Substitutions in a minibinder against a Planctomycetota PAS domain-containing protein

The starting design, a 71-residue minibinder, sat with its third strand paired along a strand of the target, a PAS domain-containing protein from Planctomycetota. Every structure and binding outcome described here was computed, and nothing was measured.

Target sequence: MGLDPNELVGREVVLDTLGPIIYLGTLVAQDDRGFSLENADLHNASEGHATREQYIVESAREGIRVNRRRIFVLRQAVYSISALSDVLTD

Starting design: GLEVKVEELPGIVEFIFRDPDDPAFTGDYDFVVVAFEDVDPEAIEGLPPFGFSEATQKKIAKAIKEYFENN

Backbone model:
């Protein structure tokens, strides 16, 4: 069994769930069971005024508006995870 | 002591934990476990702690298991 690189740990990430909910936050750990975020916020793309992309750009520019201090997201709920800064590198 | 609130959102369930006896808790969303609509009981055994005691981790896991057993 090889090691999975934890390249995102310590960075602000975009975590897409299996539904319209998106989490932003600092990834502090990850393992086989899930992802641990701190200083996080969420966006429901099916409600409100901002698209996923607008929400991400605003948060990257102005900082994450912390709404969830500590989150553990079970791996089965995760569609994808990526660095917040990589989304902005057009 | 440790309290739990369940919030069902599109495609996920948030289990929201707070502890009014811990002065570091400043809001309703101080610790959240995010699960898909079903949870494998083995996936929640020994949840990775944010510095929680073993007793607190067991209470968190028990609350989540009880929700899915009753729903």
């Amino acid at each position: 069994m090889g090691l999975d690189p934890n390249e995102l740990v310590g960075r602000e990430v975009v975590l897409d769930t299996l539904g319209p909910i998106i989490y932003l936050g600092t990834l502090v750990a990850q393992d086989d069971r899930g992802f641990s975020l701190e200083n996080a916020d969420l966006h429901n793309a099916s409600e409100g005024h901002a698209t996923r992309e607008q929400y991400i750009v605003e948060s990257a520019r102005e900082g994450i508006r912390v709404n969830r201090r500590r989150i553990f997201v079970l791996r089965q709920a995760v569609y994808s995870i990526s660095a917040l800064s990589d989304v902005l590198t057009d | 002591g440790l309290e739990v609130k369940v919030e069902e959102l599109p495609g996920i369930v948030e289990f929201i934990f707070r502890d009014p006896d811990d002065p570091a808790f400043t809001g309703d969303y101080d610790f959240v476990v995010v699960a898909f609509e079903d949870v494998d009981p083995e996936a929640i055994e020994g949840l990775p702690p944010f510095g929680f005691s073993e007793a607190t981790q067991k209470k968190i896991a028990k609350a989540i298991k009880e929700y899915f057993e009753n729903n």

Binder D30, V32 and V34 made backbone hydrogen bonds along target R70, F72 and L74. On one side, binder L9, P10 and I12 gathered around target I21, while E7 and E14 formed salt bridges with target R68. On the other, a long binder loop covered target F72 and L74. Each mutant was compared with the best design so far, called the reference. Residues not marked as the target's belong to the binder.

The first mutant combined I12F and A43D. I12 had packed against target T17, I21 and Y23, while A43 grazed target R33 and L74. Swapped into the reference, the pair impaired predicted binding. F12 touched target G19 and I21 but not T17 or Y23, and D43 remained peripheral. The ring may have fitted poorly, or the acid may have been unwelcome beside a leucine.

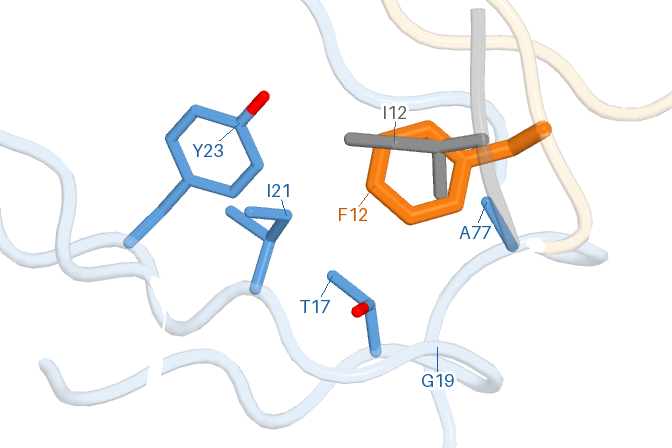
I12F near target T17, G19, I21 and Y23, with the old side chain gray, the new one orange and target residues blue. Here and below, any dashes link polar atoms that lie close in one sampled model; the text goes by what most predictions agree on, which may be fewer bonds.

E14L and V32Y altered the glutamate bonded to target Y23 and R68 and the valine paired with target R70 and F72. Incorporating them was predicted to reduce affinity sharply, and no reliable pose emerged. Leucine cannot make the glutamate's polar bonds, and tyrosine may have crowded the paired strands.

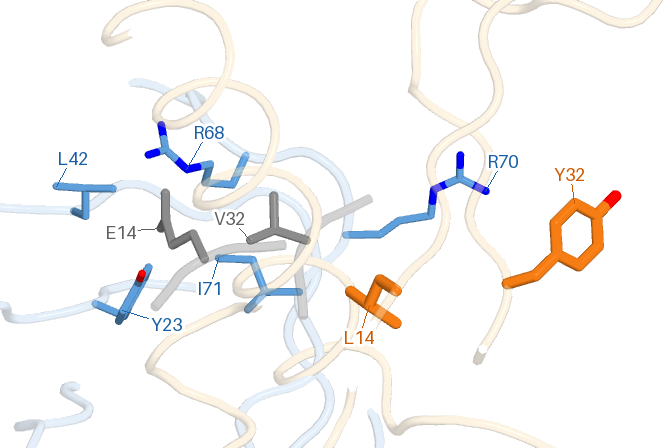
V32Y and E14L, laid onto the earlier pose, near target Y23, L42, R68, R70 and I71.

F36Y and L47F changed loop residues that rested, respectively, on target L18, Q76 and A77 and on target F72. Relative to the reference, they seemed to leave predicted complex formation about the same. Both new rings kept those partners, suggesting room for modest enlargement, and the reference was retained.

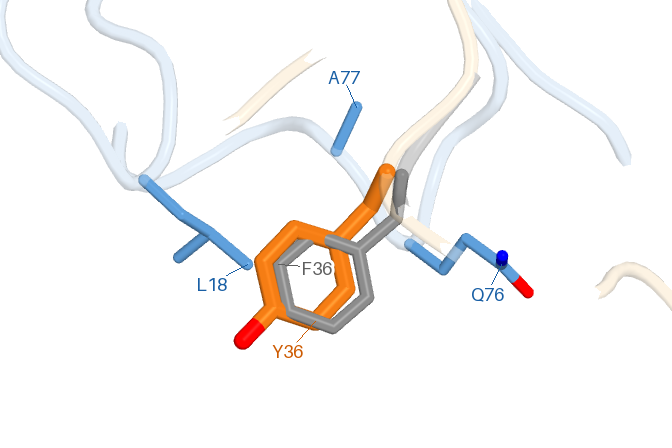
F36Y beside target L18, Q76 and A77.

G11E and D38N replaced a glycine that brushed target G19 and an aspartate without lasting contacts. Together they boosted modelled binding, and this mutant became the reference. E11 packed against target L18 and G19, N38 grazed target Q76, and D28 gained a salt bridge with target R69. The third strand also slipped by one residue, so that V33 took over from V34 in pairing with target F72 and L74. The added packing plausibly helped, although neither substitution was tested alone.

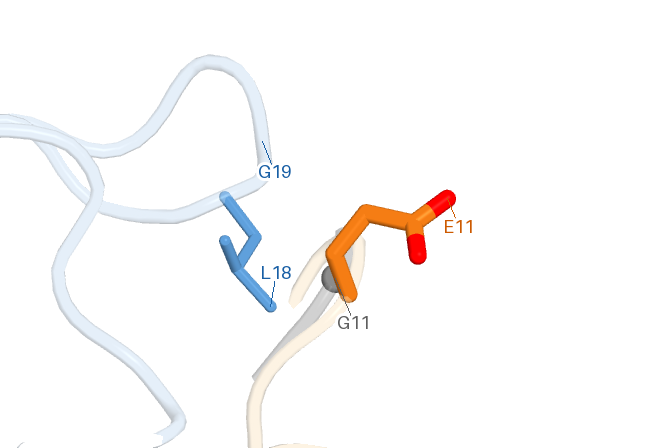
G11E beside target L18 and G19.

P10W and T26W removed a proline lying against target P20 and I21 and a threonine that scarcely reached target R70. Their incorporation greatly reduced expected affinity, leaving no dependable pose. Either tryptophan may have been too bulky, and losing the proline may have loosened its turn.

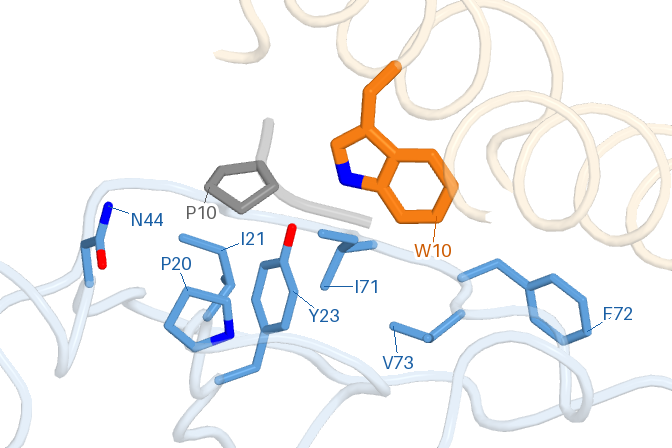
P10W, laid onto the earlier pose, with target P20, I21, Y23 and N44 among the residues drawn.

A24K and F50P came next. The backbone of A24 had bonded to target R70, and F50 had lain against target R70, I71 and F72. The pair appeared to disfavor complex formation in the prediction. K24 kept the backbone bond, but P50 made no persistent contact, pointing to the lost aromatic ring as the likelier cause.

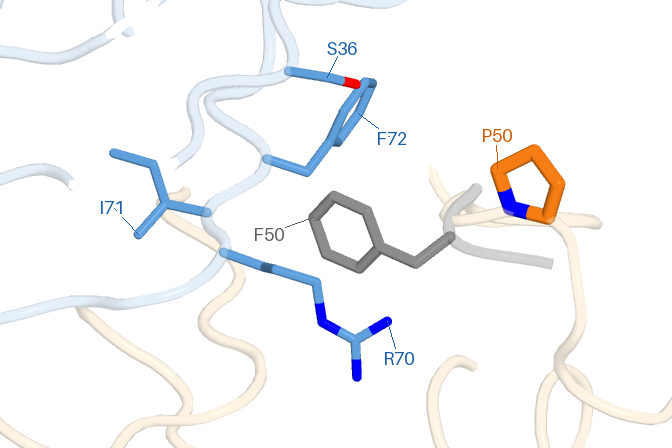
F50P near target S36, R70, I71 and F72.

P10E and E14D revisited the proline on target P20 and I21 and the glutamate bonded to target Y23 and R68. Placed in the reference, they severely impaired computed binding. E10 touched only target P20, while D14 kept the hydrogen bond to target Y23 but lost the salt bridge. Aspartate was probably too short to serve both partners, and glutamate a poor cover for target I21.

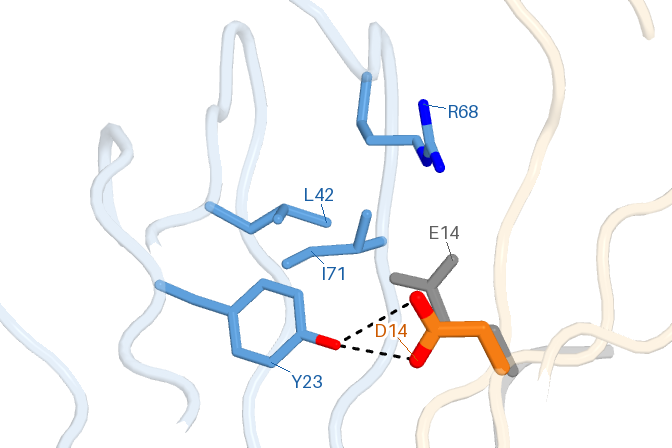
E14D near target Y23, L42, R68 and I71.

V33F and V34W enlarged neighboring strand residues. V33 had packed against target Y23, I71 and V73, and V34 against target L74. Introducing both was expected to lower affinity drastically, and the complex could not be modelled with confidence. Large rings probably obstructed the close approach that strand pairing requires.

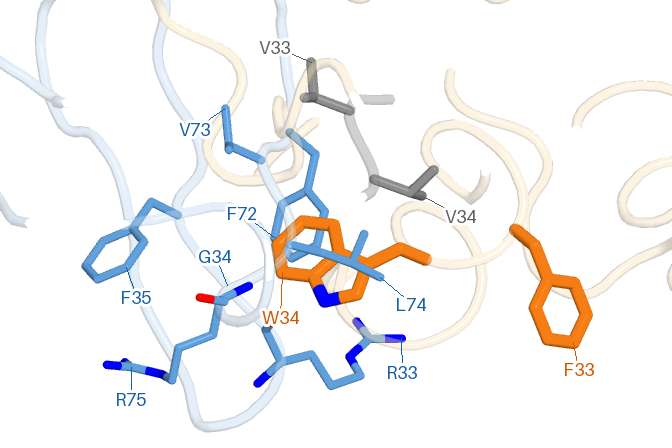
V33F and V34W, laid onto the earlier pose, with target R33, F72, V73 and L74 among the residues drawn.

V33F was also combined with E45R, at a glutamate whose backbone bonded to target R33. Compared with the reference, this mutant seemed to disfavor the predicted complex. F33 touched target F72 and L74 but lost the valine's backbone pairing and its packing on target Y23, I71 and V73, suggesting that the ring did not fit there. R45 kept its backbone bond.

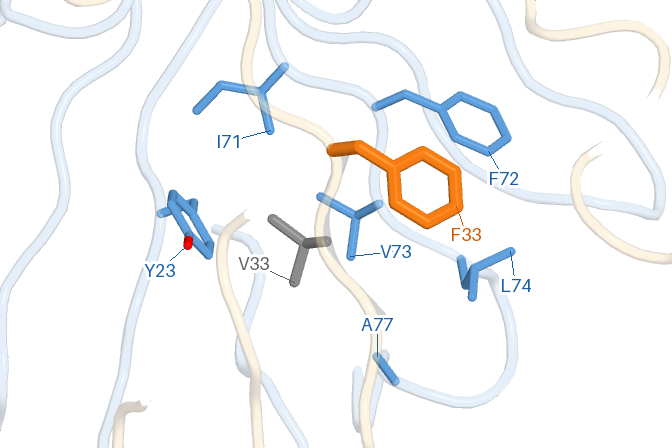
V33F near target Y23, I71, F72, V73 and L74.

E45R was then joined with L47F, again altering the residue bonded to target R33, along with a leucine that now touched both target F72 and L74. The combination weakened modelled binding. R45 retained its bond, F47 kept only target F72, and the salt bridges of D28 and D30 disappeared. Since L47F had been tolerated in an earlier setting, a positive charge near target R33 was a plausible but unproven cause.

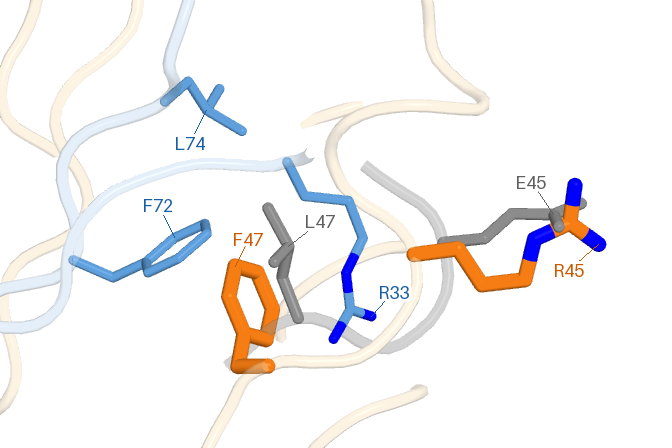
L47F and E45R beside target R33, F72 and L74.

D30N and V32P replaced an aspartate salt-bridged to target R70 and a valine that now only skimmed target F72 and L74. Incorporating them cut predicted affinity steeply. The binder shifted, with N30 pairing with target R70 and F72, P32 meeting target Y23, L42 and I71, and L9 and P10 leaving target I21. Proline lacks a backbone amide hydrogen and may have forced the rearrangement, while asparagine gave up the charge.

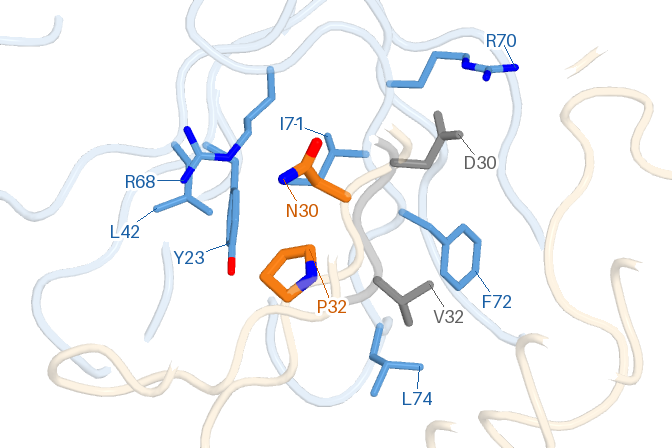
D30N and V32P with target Y23, L42, R68, R70, I71 and F72.

E11I and V32L changed the glutamate on target L18 and G19 and the same lightly engaged valine. Against the reference, they appeared to disfavor the modelled complex strongly, and no credible pose was found. The earlier contacts did not explain so large an effect, though leucine favors strands less than valine does.

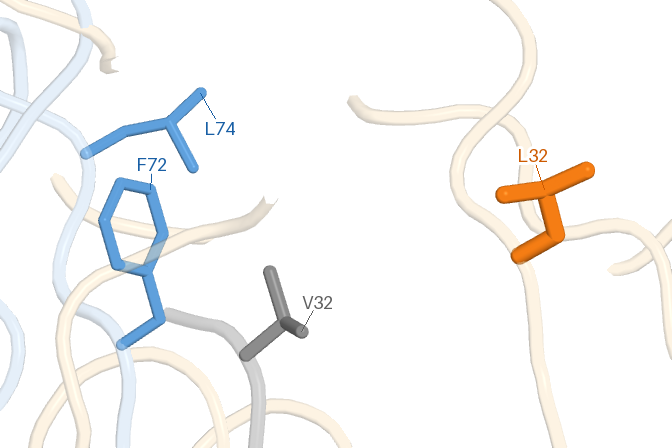
V32L, laid onto the earlier pose, near target F72 and L74.

A35P and F52Q altered an alanine against target Q76 and A77 and a phenylalanine at the fringe of target R70. Swapped in, they improved predicted binding, and both were carried into a new reference. Each new residue kept its predecessor's contacts, while A43 settled against target L74. Proline may have stiffened the end of the strand in a suitable shape.

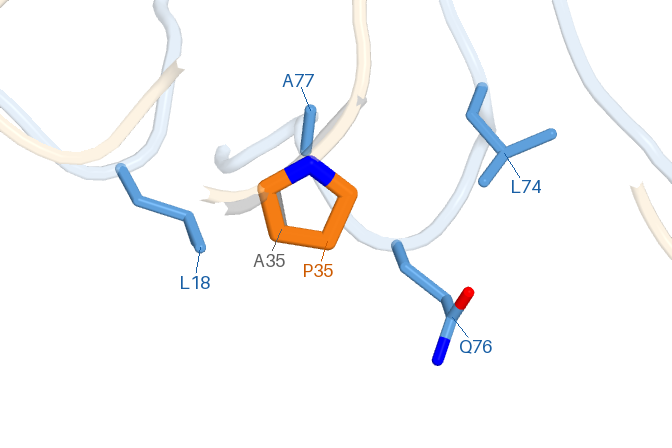
A35P near target L18, L74, Q76 and A77.

I44L and K59R affected a loop residue and a helix residue, neither in sustained contact with the target. Including them left expected affinity essentially unchanged, so neither was kept. L44 merely grazed target L74 and R59 stayed clear, as befits conservative changes outside the interface core.

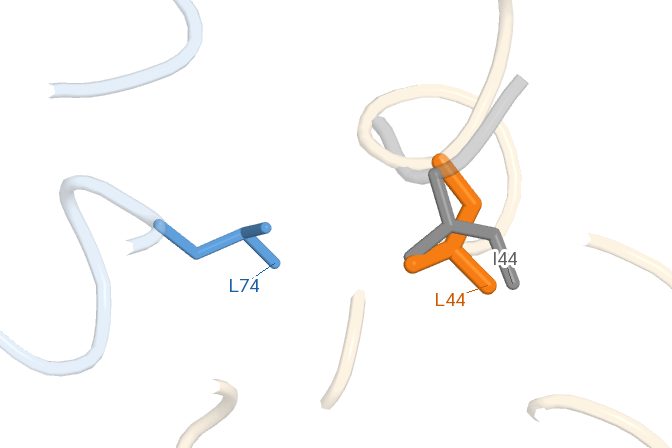
I44L beside target L74.

I16A and A43V replaced an isoleucine with no stable target contact and the alanine resting on target L74. Relative to the reference, they seemed to favor predicted complex formation, and the mutant became the new reference. V43 packed against both target R33 and L74, while A16 remained out of contact. The larger nonpolar side chain probably filled the space better, though an indirect effect of I16A was not excluded.

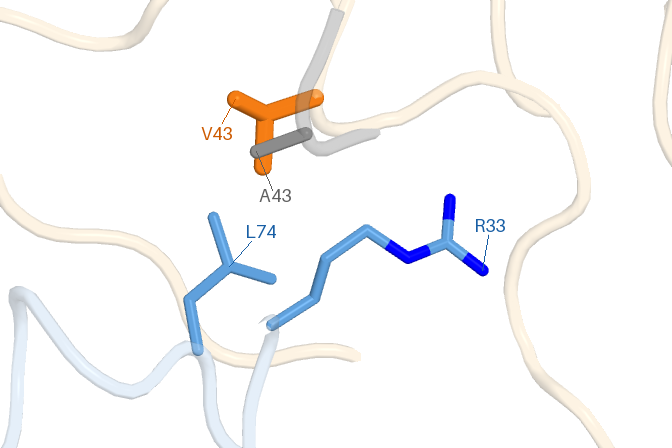
A43V beside target R33 and L74.

P49Q and F50R changed a proline on target F72 and the ring against target S36, R70, I71 and F72. In the reference background, they impaired computed binding. Q49 lost contact, and R50 kept target F72 and a backbone bond to target R70 but gave up the other packing. As with F50P, the site appeared to miss the ring.

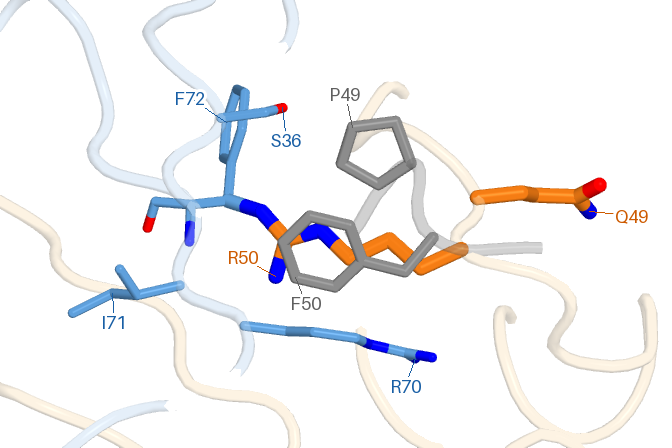
F50R and P49Q near target S36, R70, I71 and F72.

V32I and P35A altered the valine skimming target F72 and L74 and the proline packed on target L74, Q76 and A77. Incorporating them was predicted to reduce affinity greatly. I32 paired with target R70 and F72, as V32 had at the start, and A35 made only glancing contacts. This suggested that the strand had slipped back, perhaps because the proline had helped hold it.

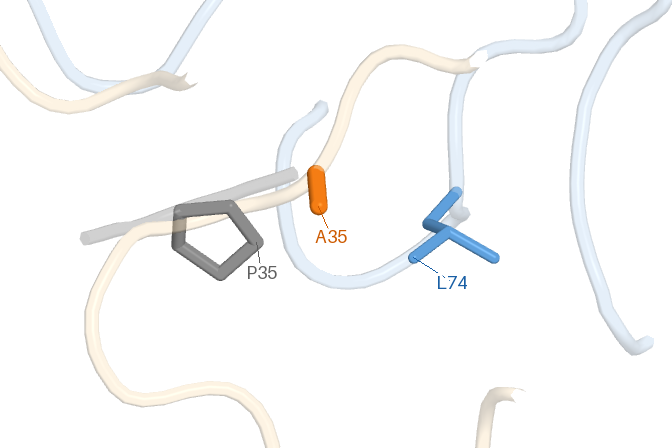
P35A near target L74, with the old binder laid onto the new pose.

The best design overall carried G11E, I16A, A35P, D38N, A43V and F52Q. Its modelled interface was confident, and its predicted binding was far better than that of the starting design.

Final design: GLEVKVEELPEIVEFAFRDPDDPAFTGDYDFVVVPFENVDPEVIEGLPPFGQSEATQKKIAKAIKEYFENN

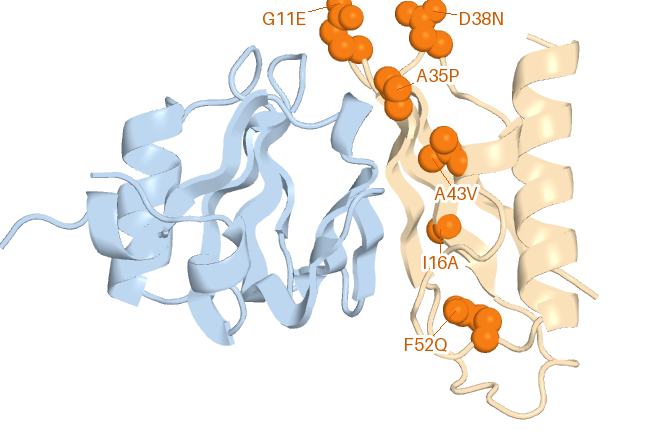
The final complex, with the target pale blue, the binder pale orange and side chains that differ from the start as orange spheres.

For this target, the predictions favored a strand paired along target R70 to L74 through F31 and V33, with compact valines at 32 to 34 and proline at 35. They favored nonpolar cover from L9, P10 and I12 around target I21, a side chain at 11 reaching target L18, valine at 43 against target L74, and P49 and an aromatic F50 over target F72. Acidic E7, E14, D28 and D30 complemented target R68, R69 and R70, with position 14 apparently needing the full length of glutamate. Because substitutions came in pairs, individual preferences remained inferences. The predictions argued against bulky rings or proline in the middle of the pairing strand, any of the tested replacements for V32, loss of P10 or F50, removal or shortening of the salt-bridging acids, and arginine at 45 beside target R33.